Designing a nanobody against a HEAT repeat protein

The target is a HEAT repeat domain-containing protein from Gammaproteobacteria.

Target sequence: MSNCCSDPTEIPKLDPRELVREQTRHGDLQRELFTGDPEKLMLHELREASTYLRELAALRAHYDSVRLAAIALLDQPSASVVQRIIDKEPETEIGKAAATQLQKIQ

Starting nanobody, numbered sequentially along the chain: DVQLVESGGGLVQAGGSLGLSCAASGTIYSINTMGWYRQAPGKQREMVATSNSGGRTSYADSAKGRFTISRDNAKNTVYLQMNSLKPEDTAVYYCNYYALSDNYQILDYWGQGTQVTVSS

Predicted structure:
């Protein structure tokens, strides 16, 4: 049986040495975004983060305020991630913010 | 709207100190980052120091150990104490207010800038 999935644990297509460096750099910021106190959110750091990390924060950050900030910073290359959020939780504050953001970036 | 009132700046000899101040007024949002950016002639604007409403700070490498950002949330005012100034710190310093609005939009407000000149 084939196990073909869009699995969030799936390893990106990076050279293993590049993957280790990228994960280390992202791990510190990811920990802050994923579990950190929303009053410690540094908006300019989220703005200047990689597209991957902004998308991860939008999809999976623990606090809705962090998710909302990340969604507001997604642009056209991330439209499919924004659509995934809308599809998953269309009636939440998060889903509504994503719908608004999708209109801005299309 | 948010209005920013900057003060401070001026001319100082190398090794000297200056303090900058920026007060934000109008509609204030709970998720915001305030800070100082600078732009020298012919160079791109660069971050110097930032602080969010929760008191977290961030510094450019060139500022660490010499500059201190602080914030008074009751006055929505950010301060930059600049010590051990060098000629390469000469630039226009801009206050920035960067926030997430109640309707989920990024808002990006800038002061008019204040000149800092460090003579050798």
């Amino acid at each position: 049986m084939s196990n073909c999935c869009s699995d969030p644990t799936e390893i990106p297509k990076l050279d293993p040495r590049e993957l280790v460096r990228e994960q280390t750099r992202h791990g510190d910021l990811q920990r802050e975004l994923f579990t950190g106190d929303p009053e410690k959110l540094m908006l300019h750091e989220l703005r200047e983060a990689s597209t991957y990390l902004r998308e991860l924060a939008a999809l999976r950050a623990h606090y809705d305020s962090v998710r909302l900030a990340a969604i507001a910073l997604l642009d056209q290359p991330s439209a499919s991630v924004v659509q995934r959020i809308i599809d998953k939780e269309p009636e939440t504050e998060i889903g509504k913010a994503a719908a608004t953001q999708l209109q801005k970036i299309q | 709207d948010v209005q920013l009132v900057e003060s401070g700046g001026g001319l100082v000899q190398a090794g000297g100190s200056l303090g900058l101040s920026c007060a934000a007024s109008g509609t204030i949002y709970s998720i915001n980052t305030m800070g100082w950016y600078r732009q020298a002639p012919g160079k791109q604007r660069e971050m110097v120091a930032t602080s969010n409403s929760g008191g977290r700070t961030s510094y450019a490498d060139s500022a660490k150990g010499r500059f201190t950002i602080s914030r008074d949330n009751a006055k929505n005012t950010v301060y930059l104490q600049m010590n051990s100034l060098k000629p390469e710190d000469t630039a226009v310093y801009y206050c920035n207010y960067y926030a997430l609005s109640d309707n989920y939009q990024i808002l990006d407000y800038w002061g008019q800038g204040t000149q800092v000149t460090v003579s050798s």

Every structure and binding outcome here comes from computation rather than experiment.

Trial 1 applies G54I+Y104F to the starting design, our first reference, and ranks far worse. In the reference, G54 in CDR2 makes a backbone-to-backbone hydrogen bond with target E39, while Y104 in CDR3 lies against target L68, E93 and A97 and hydrogen bonds to E93. Isoleucine restricts a backbone that glycine leaves flexible, and phenylalanine lacks tyrosine's hydroxyl. Either could matter, but the variant has no reliable pose to inspect.

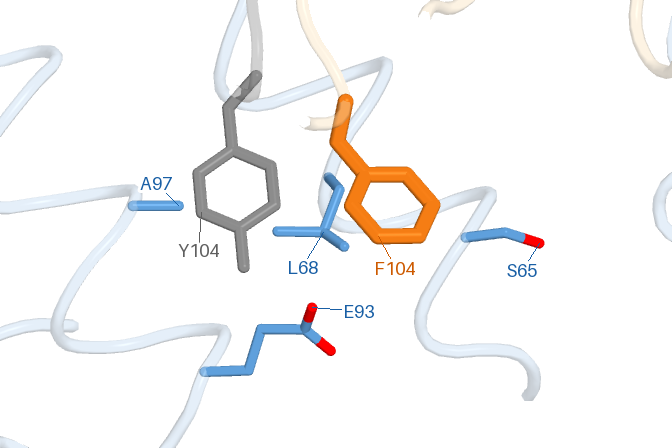
Y104F beside target S65, L68, E93 and A97, with the old side chain gray, the new one orange and target residues blue. Here and below, any dashes link polar atoms that lie close in one sampled model; a bond that most other predictions lack is treated as absent in the text.

With T33A+Y98N in trial 2, predicted binding is much weaker. T33 in CDR1 hydrogen bonds to the backbone of target L43, and Y98 in CDR3 covers target L43, H44 and R47. The model cannot place the variant confidently, perhaps because alanine has no hydroxyl and asparagine offers much less packing surface than a ring.

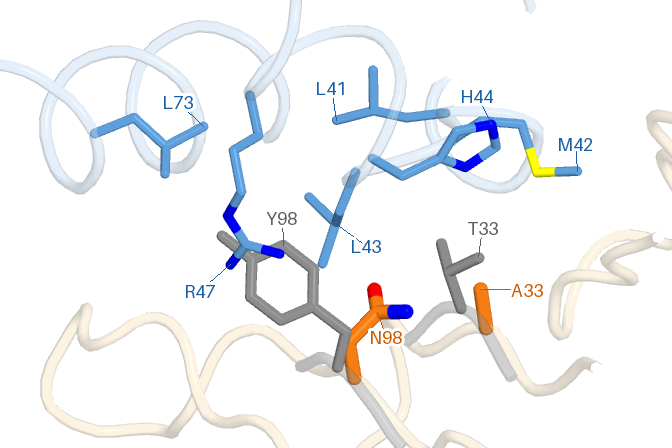
T33A+Y98N near target L43, H44 and R47.

Trial 3, N52Y+Y104R, is far less likely to bind, by the model. N52 in CDR2 hydrogen bonds to the backbone of target E39, K40 and L41, a close approach that bulky tyrosine may not manage. Arginine at 104 could in principle pair with target E93, but would also bring charge beside nonpolar L68 and A97. No dependable complex emerges to separate these effects.

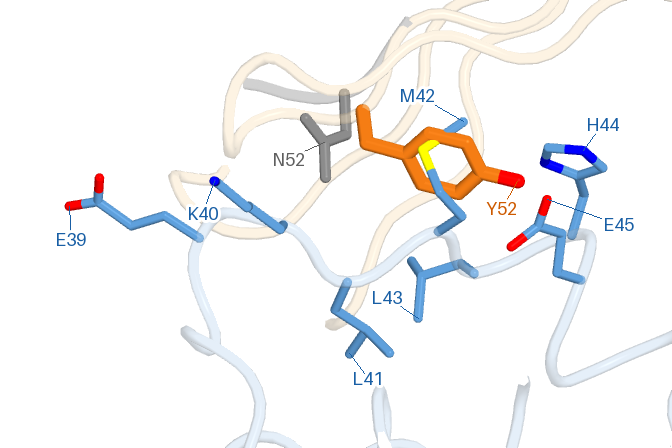
N52Y, overlaid on the earlier design's pose, along target E39 to E45.

Trial 4 introduces Y98R+Q105E and ranks much worse. Binder Q105 in CDR3 only grazes target K104, so the swap at the more engaged position 98 is the likelier cause. Arginine there would put a positive charge near target R47, though without a trustworthy pose that repulsion remains a guess.

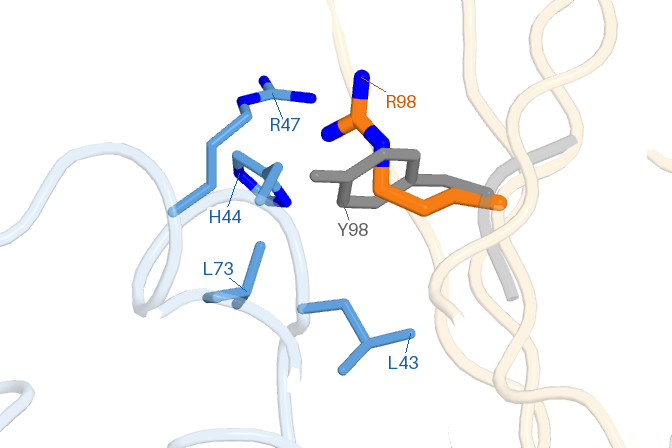
Y98R, overlaid on the earlier design's pose, with target L43, H44, R47 and L73.

For T33L+N52S, trial 5, predicted binding falls sharply. Both original residues hydrogen bond to the target's backbone. Leucine's side chain cannot do this, and serine may be too short to reach asparagine's partners. The variant's placement is uncertain.

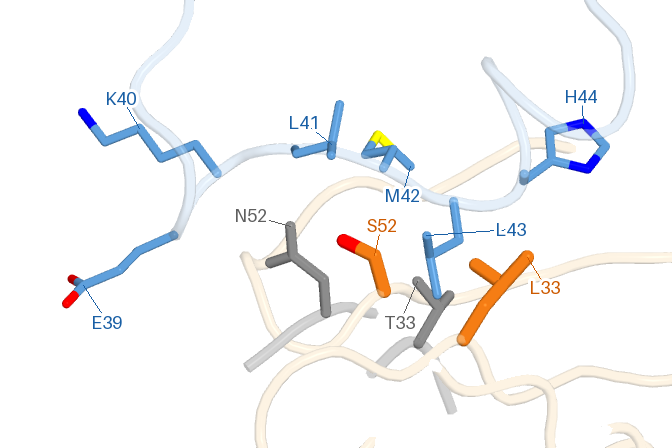
T33L+N52S along target E39 to H44.

Trial 6, Y98L+Y104H, ranks better and becomes the reference. L98 still meets target L43, H44 and R47, and H104 keeps both the packing against target L68, E93 and A97 and the hydrogen bond to E93. Elsewhere, binder D108 gains a salt bridge with target R47, binder T33 settles against target H44, and binder R56 hydrogen bonds to the backbone of target K40, while binder N52 loses its packing on K40. The smaller side chains may let their neighbors seat better, but neither swap can take the credit alone.

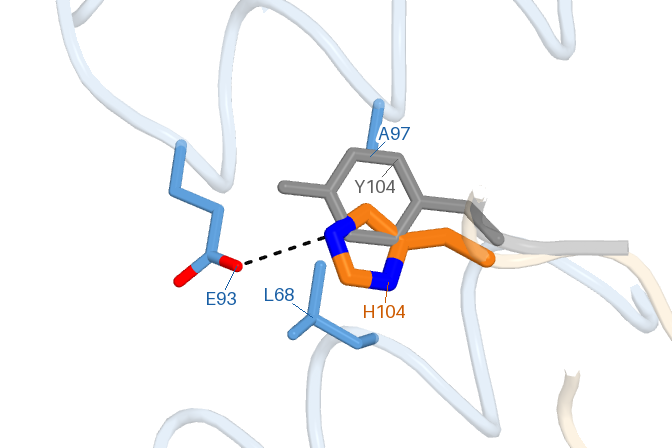
Y104H beside target L68, E93 and A97.

In trial 7, L98S+H104Y makes predicted binding much weaker. The restored tyrosine makes the same contacts as histidine, but S98 reaches only target L43, giving up H44 and R47. Binder T33 also loses its packing against target H44. Binder N52 and G54 regain earlier contacts, yet these apparently cannot offset the missing nonpolar bulk at 98.

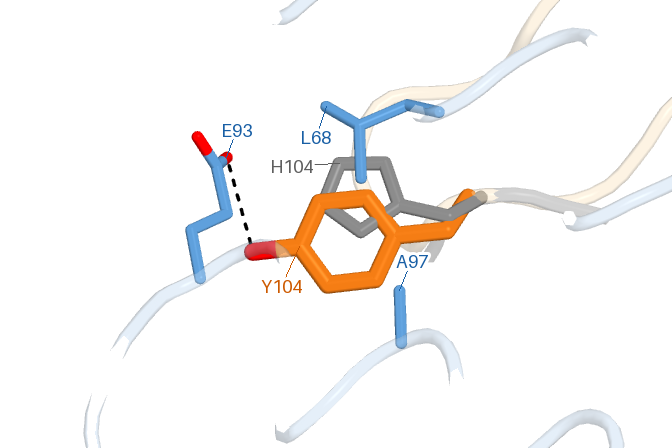
H104Y beside target L68, E93 and A97.

R56W+L100G, in trial 8, ranks far worse. R56 in CDR2 forms a salt bridge with target E32, touches M42 and bonds to the K40 backbone, whereas tryptophan only rests against K40. L100 in CDR3 covers target L68 and A69, while glycine just brushes L43. Binder H104 also loses target A97, and contact with target L43 passes from binder I31 to I106. Both swaps remove interactions, so this trial alone cannot divide the blame.

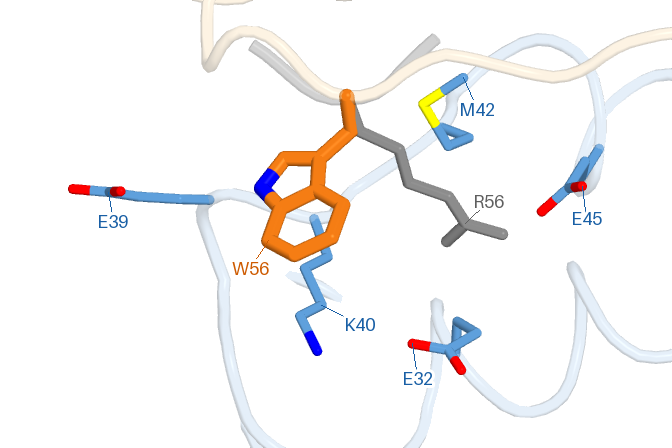
R56W among target E32, E39, K40, M42 and E45.

Trial 9 makes H104G+I106N, and the model finds binding much less likely. I106 in CDR3 sits against target A72 and L73, a nonpolar helical surface poorly suited to asparagine's amide. Glycine at 104 removes the ring and its bond to target E93. The variant has no convincing pose, plausibly because CDR3 loses two footholds.

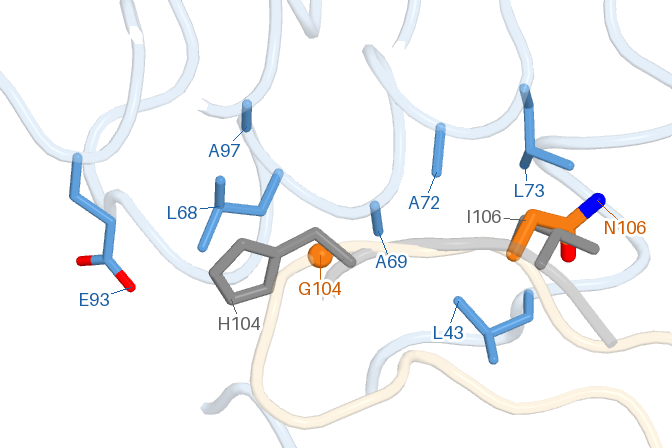
H104G+I106N near target L68, A72, L73, E93 and A97.

Trial 10, T33N+I106L, ranks far worse. N33 keeps the bond to the backbone of target L43, now packs against M42 and L43, and hydrogen bonds to H44 instead of packing against it. L106 still meets target A72 and L73. These contacts do not explain the drop, a reminder that added interactions need not mean a better fit.

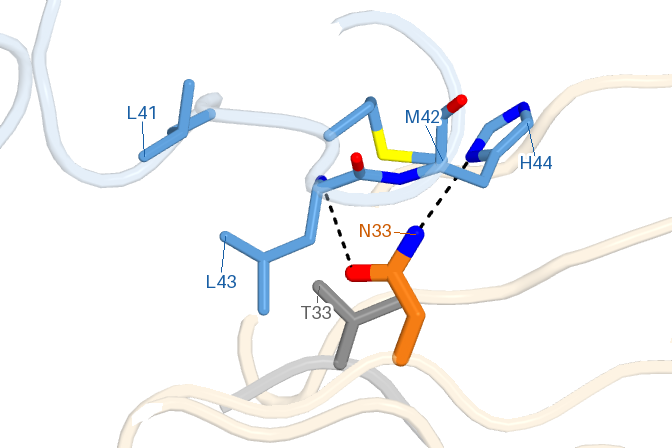
T33N beside target L41, M42, L43 and H44.

With A99F+Q105L in trial 11, predicted binding is weaker. Both CDR3 positions are peripheral before and after: 99 skims target L43, and 105 keeps a light touch on target A72 while losing those on T100 and K104. Binder N52, G54 and I106 gain contacts, but T33 loses target H44 and R56 loses its bond to target K40. The cost may be indirect, since neither new hydrophobic side chain finds much to cover.

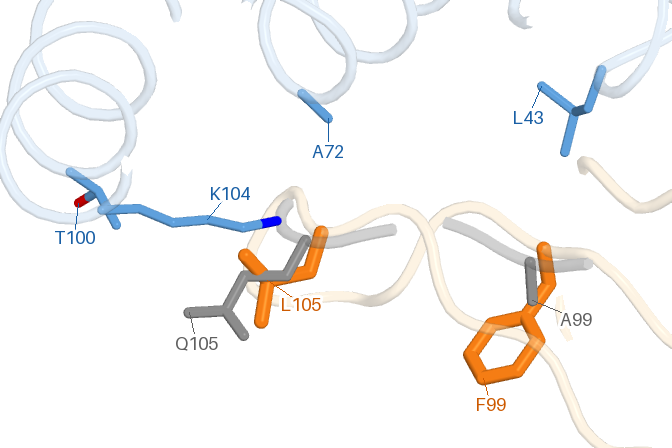
A99F+Q105L with target L43, A72, T100 and K104.

Trial 12 combines L100Y+D108G and ranks much worse. Glycine removes the CDR3 carboxylate that pairs with target R47, and tyrosine may be too large for leucine's place against target L68 and A69. The model gives no reliable arrangement to check either idea.

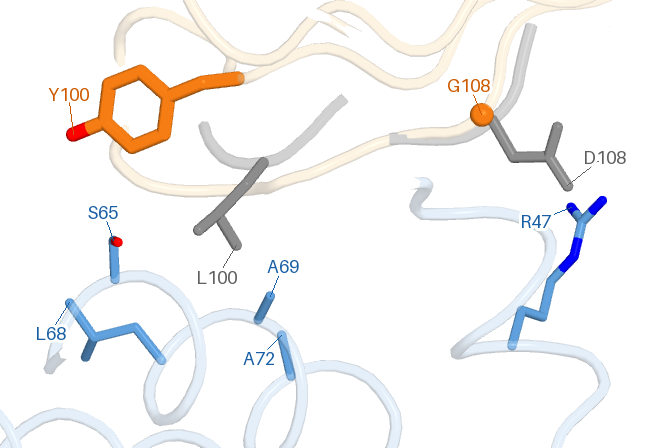
L100Y+D108G, overlaid on the earlier design's pose, near target R47, L68 and A69.

Trial 13, S51R+L98Y, is less likely to bind, by the model. Position 51 in CDR2 makes no consistent target contact as either residue. Y98 touches the same target residues as leucine, but the salt bridge from binder D108 to target R47 disappears. This mirrors trial 6 and suggests that leucine better accommodates the bridge, although S51R may contribute.

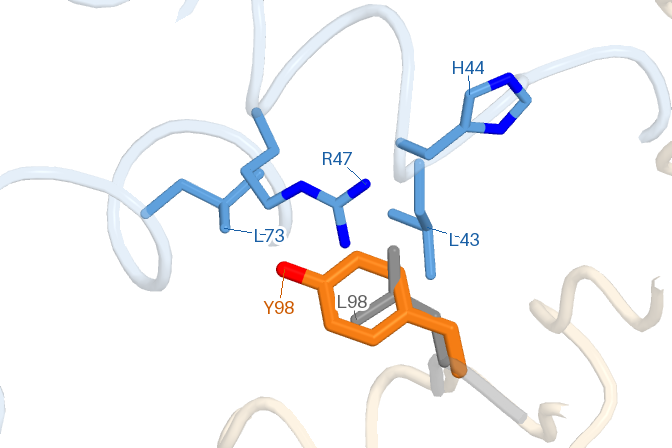
L98Y against target L43, H44, R47 and L73.

In trial 14, T50D+L100V gives far weaker predicted binding. T50 in CDR2 both packs against and hydrogen bonds to target H44, and aspartate would bring a charge that is costly to bury there. Valine at 100 may fall short of target L68 and A69. Both are inferences, as the pose is unresolved.

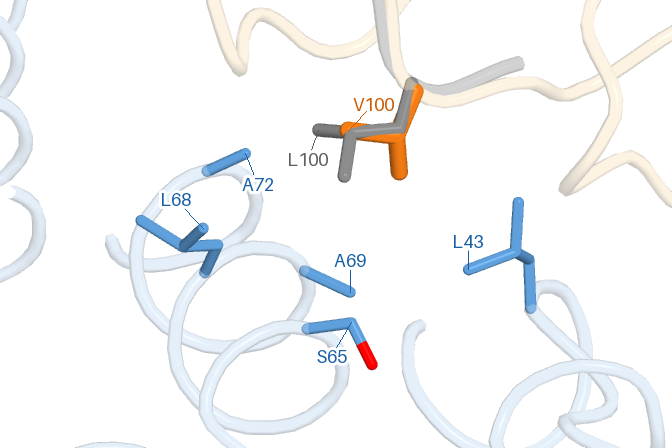
L100V near target L43, L68, A69 and A72.

S58P+I106D, trial 15, ranks far worse. S58 in CDR2 has only glancing contact with target M42, H44 and E45, but proline could distort the binder's own backbone. Aspartate at 106 would set a charge against nonpolar target A72 and L73. The model finds no secure placement.

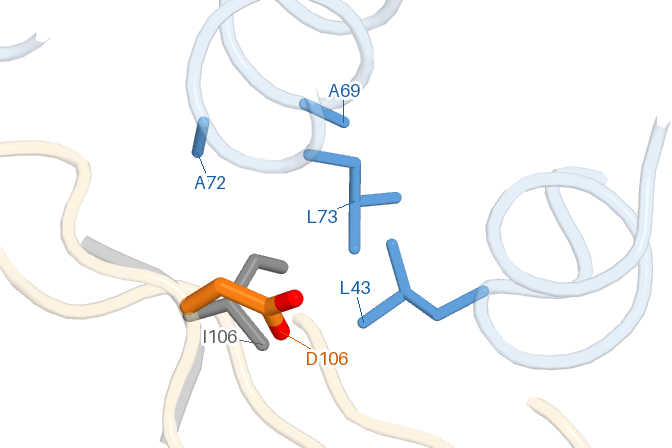
I106D, overlaid on the earlier design's pose, with target L43, A69, A72 and L73.

Trial 16 brings T33I+N52I, and predicted binding is much weaker. As in trial 5, both positions change together and no reliable complex results. Isoleucine side chains cannot hydrogen bond, so they would probably leave the target's backbone groups without partners.

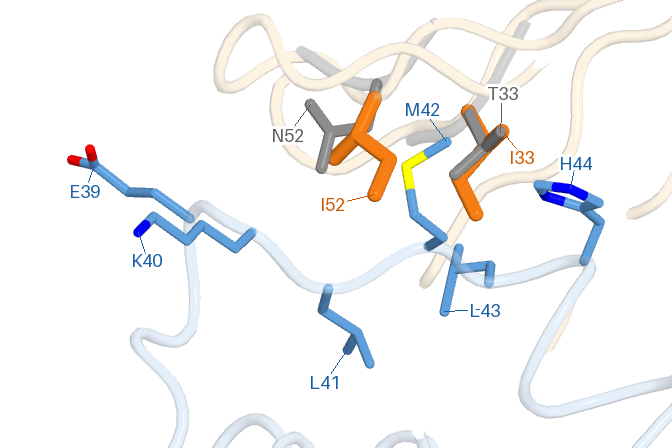
T33I+N52I along target E39 to H44.

Trial 17, I31L+R56W, ranks better and becomes the reference. I31 in CDR1 packs against target L43, whereas leucine only brushes L41 and L43. W56 again gives up arginine's polar bonds and lies against target K40. A broad ring may suit lysine's hydrocarbon stem, but the contacts do not clearly explain the gain, and neither swap is tested alone. Since W56 is tolerated here, L100G is the likelier cause of the drop in trial 8.

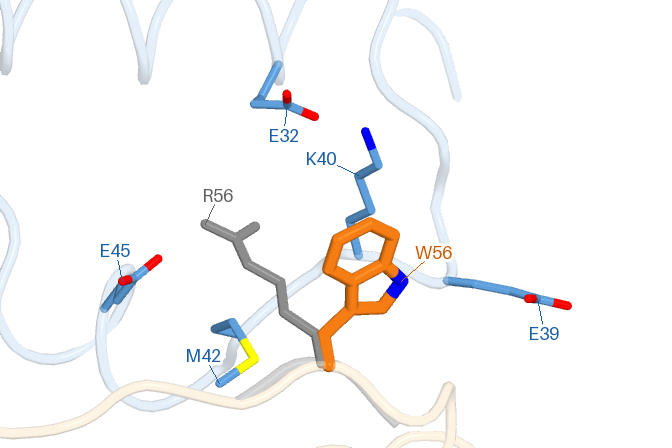
R56W with target E32, E39, K40, M42 and E45.

The best design carries I31L+R56W+Y98L+Y104H. It ranks far better than the start, and its interface is predicted with confidence.

Final sequence: DVQLVESGGGLVQAGGSLGLSCAASGTIYSLNTMGWYRQAPGKQREMVATSNSGGWTSYADSAKGRFTISRDNAKNTVYLQMNSLKPEDTAVYYCNYLALSDNHQILDYWGQGTQVTVSS

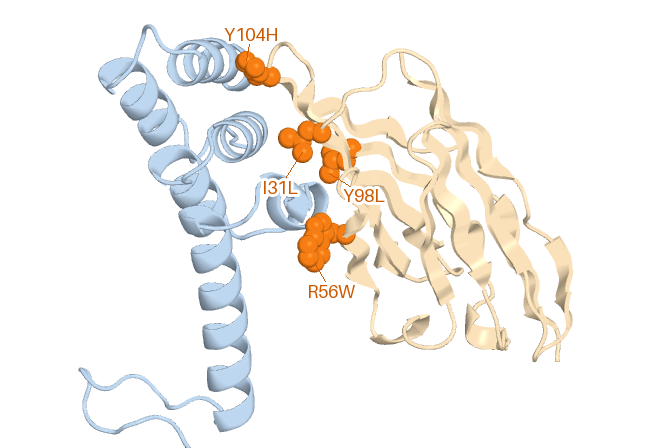
The final complex, with the target pale blue, the binder pale orange and side chains that differ from the start as orange spheres.

Against this target, the predictions favor compact polar side chains facing the stretch from E39 to H44. Binder T33 and N52 hydrogen bond to its backbone, and binder T50 to H44. Nearby, binder W56 can rest on target K40, a choice favored in combination with L31. Target R47 takes a salt bridge from binder D108 and hydrogen bonds from binder Y37 and N96.

In CDR3, the predictions favor medium-sized nonpolar side chains: L98 against target L43, H44 and R47, L100 against target L68 and A69, and I106 against target A72 and L73. Binder position 104 suits a ring that can also hydrogen bond to target E93, with histidine in the best design.

Because the swaps come in pairs, the cautions are inferences. The predictions argue against nonpolar or bulky replacements at binder 33 and 52, charged or small polar residues at 98 and 106, and glycine at 100, 104 or 108. Even the conservative L100V and I106L appear in designs that rank far worse, so exact shape may matter as much as chemical class.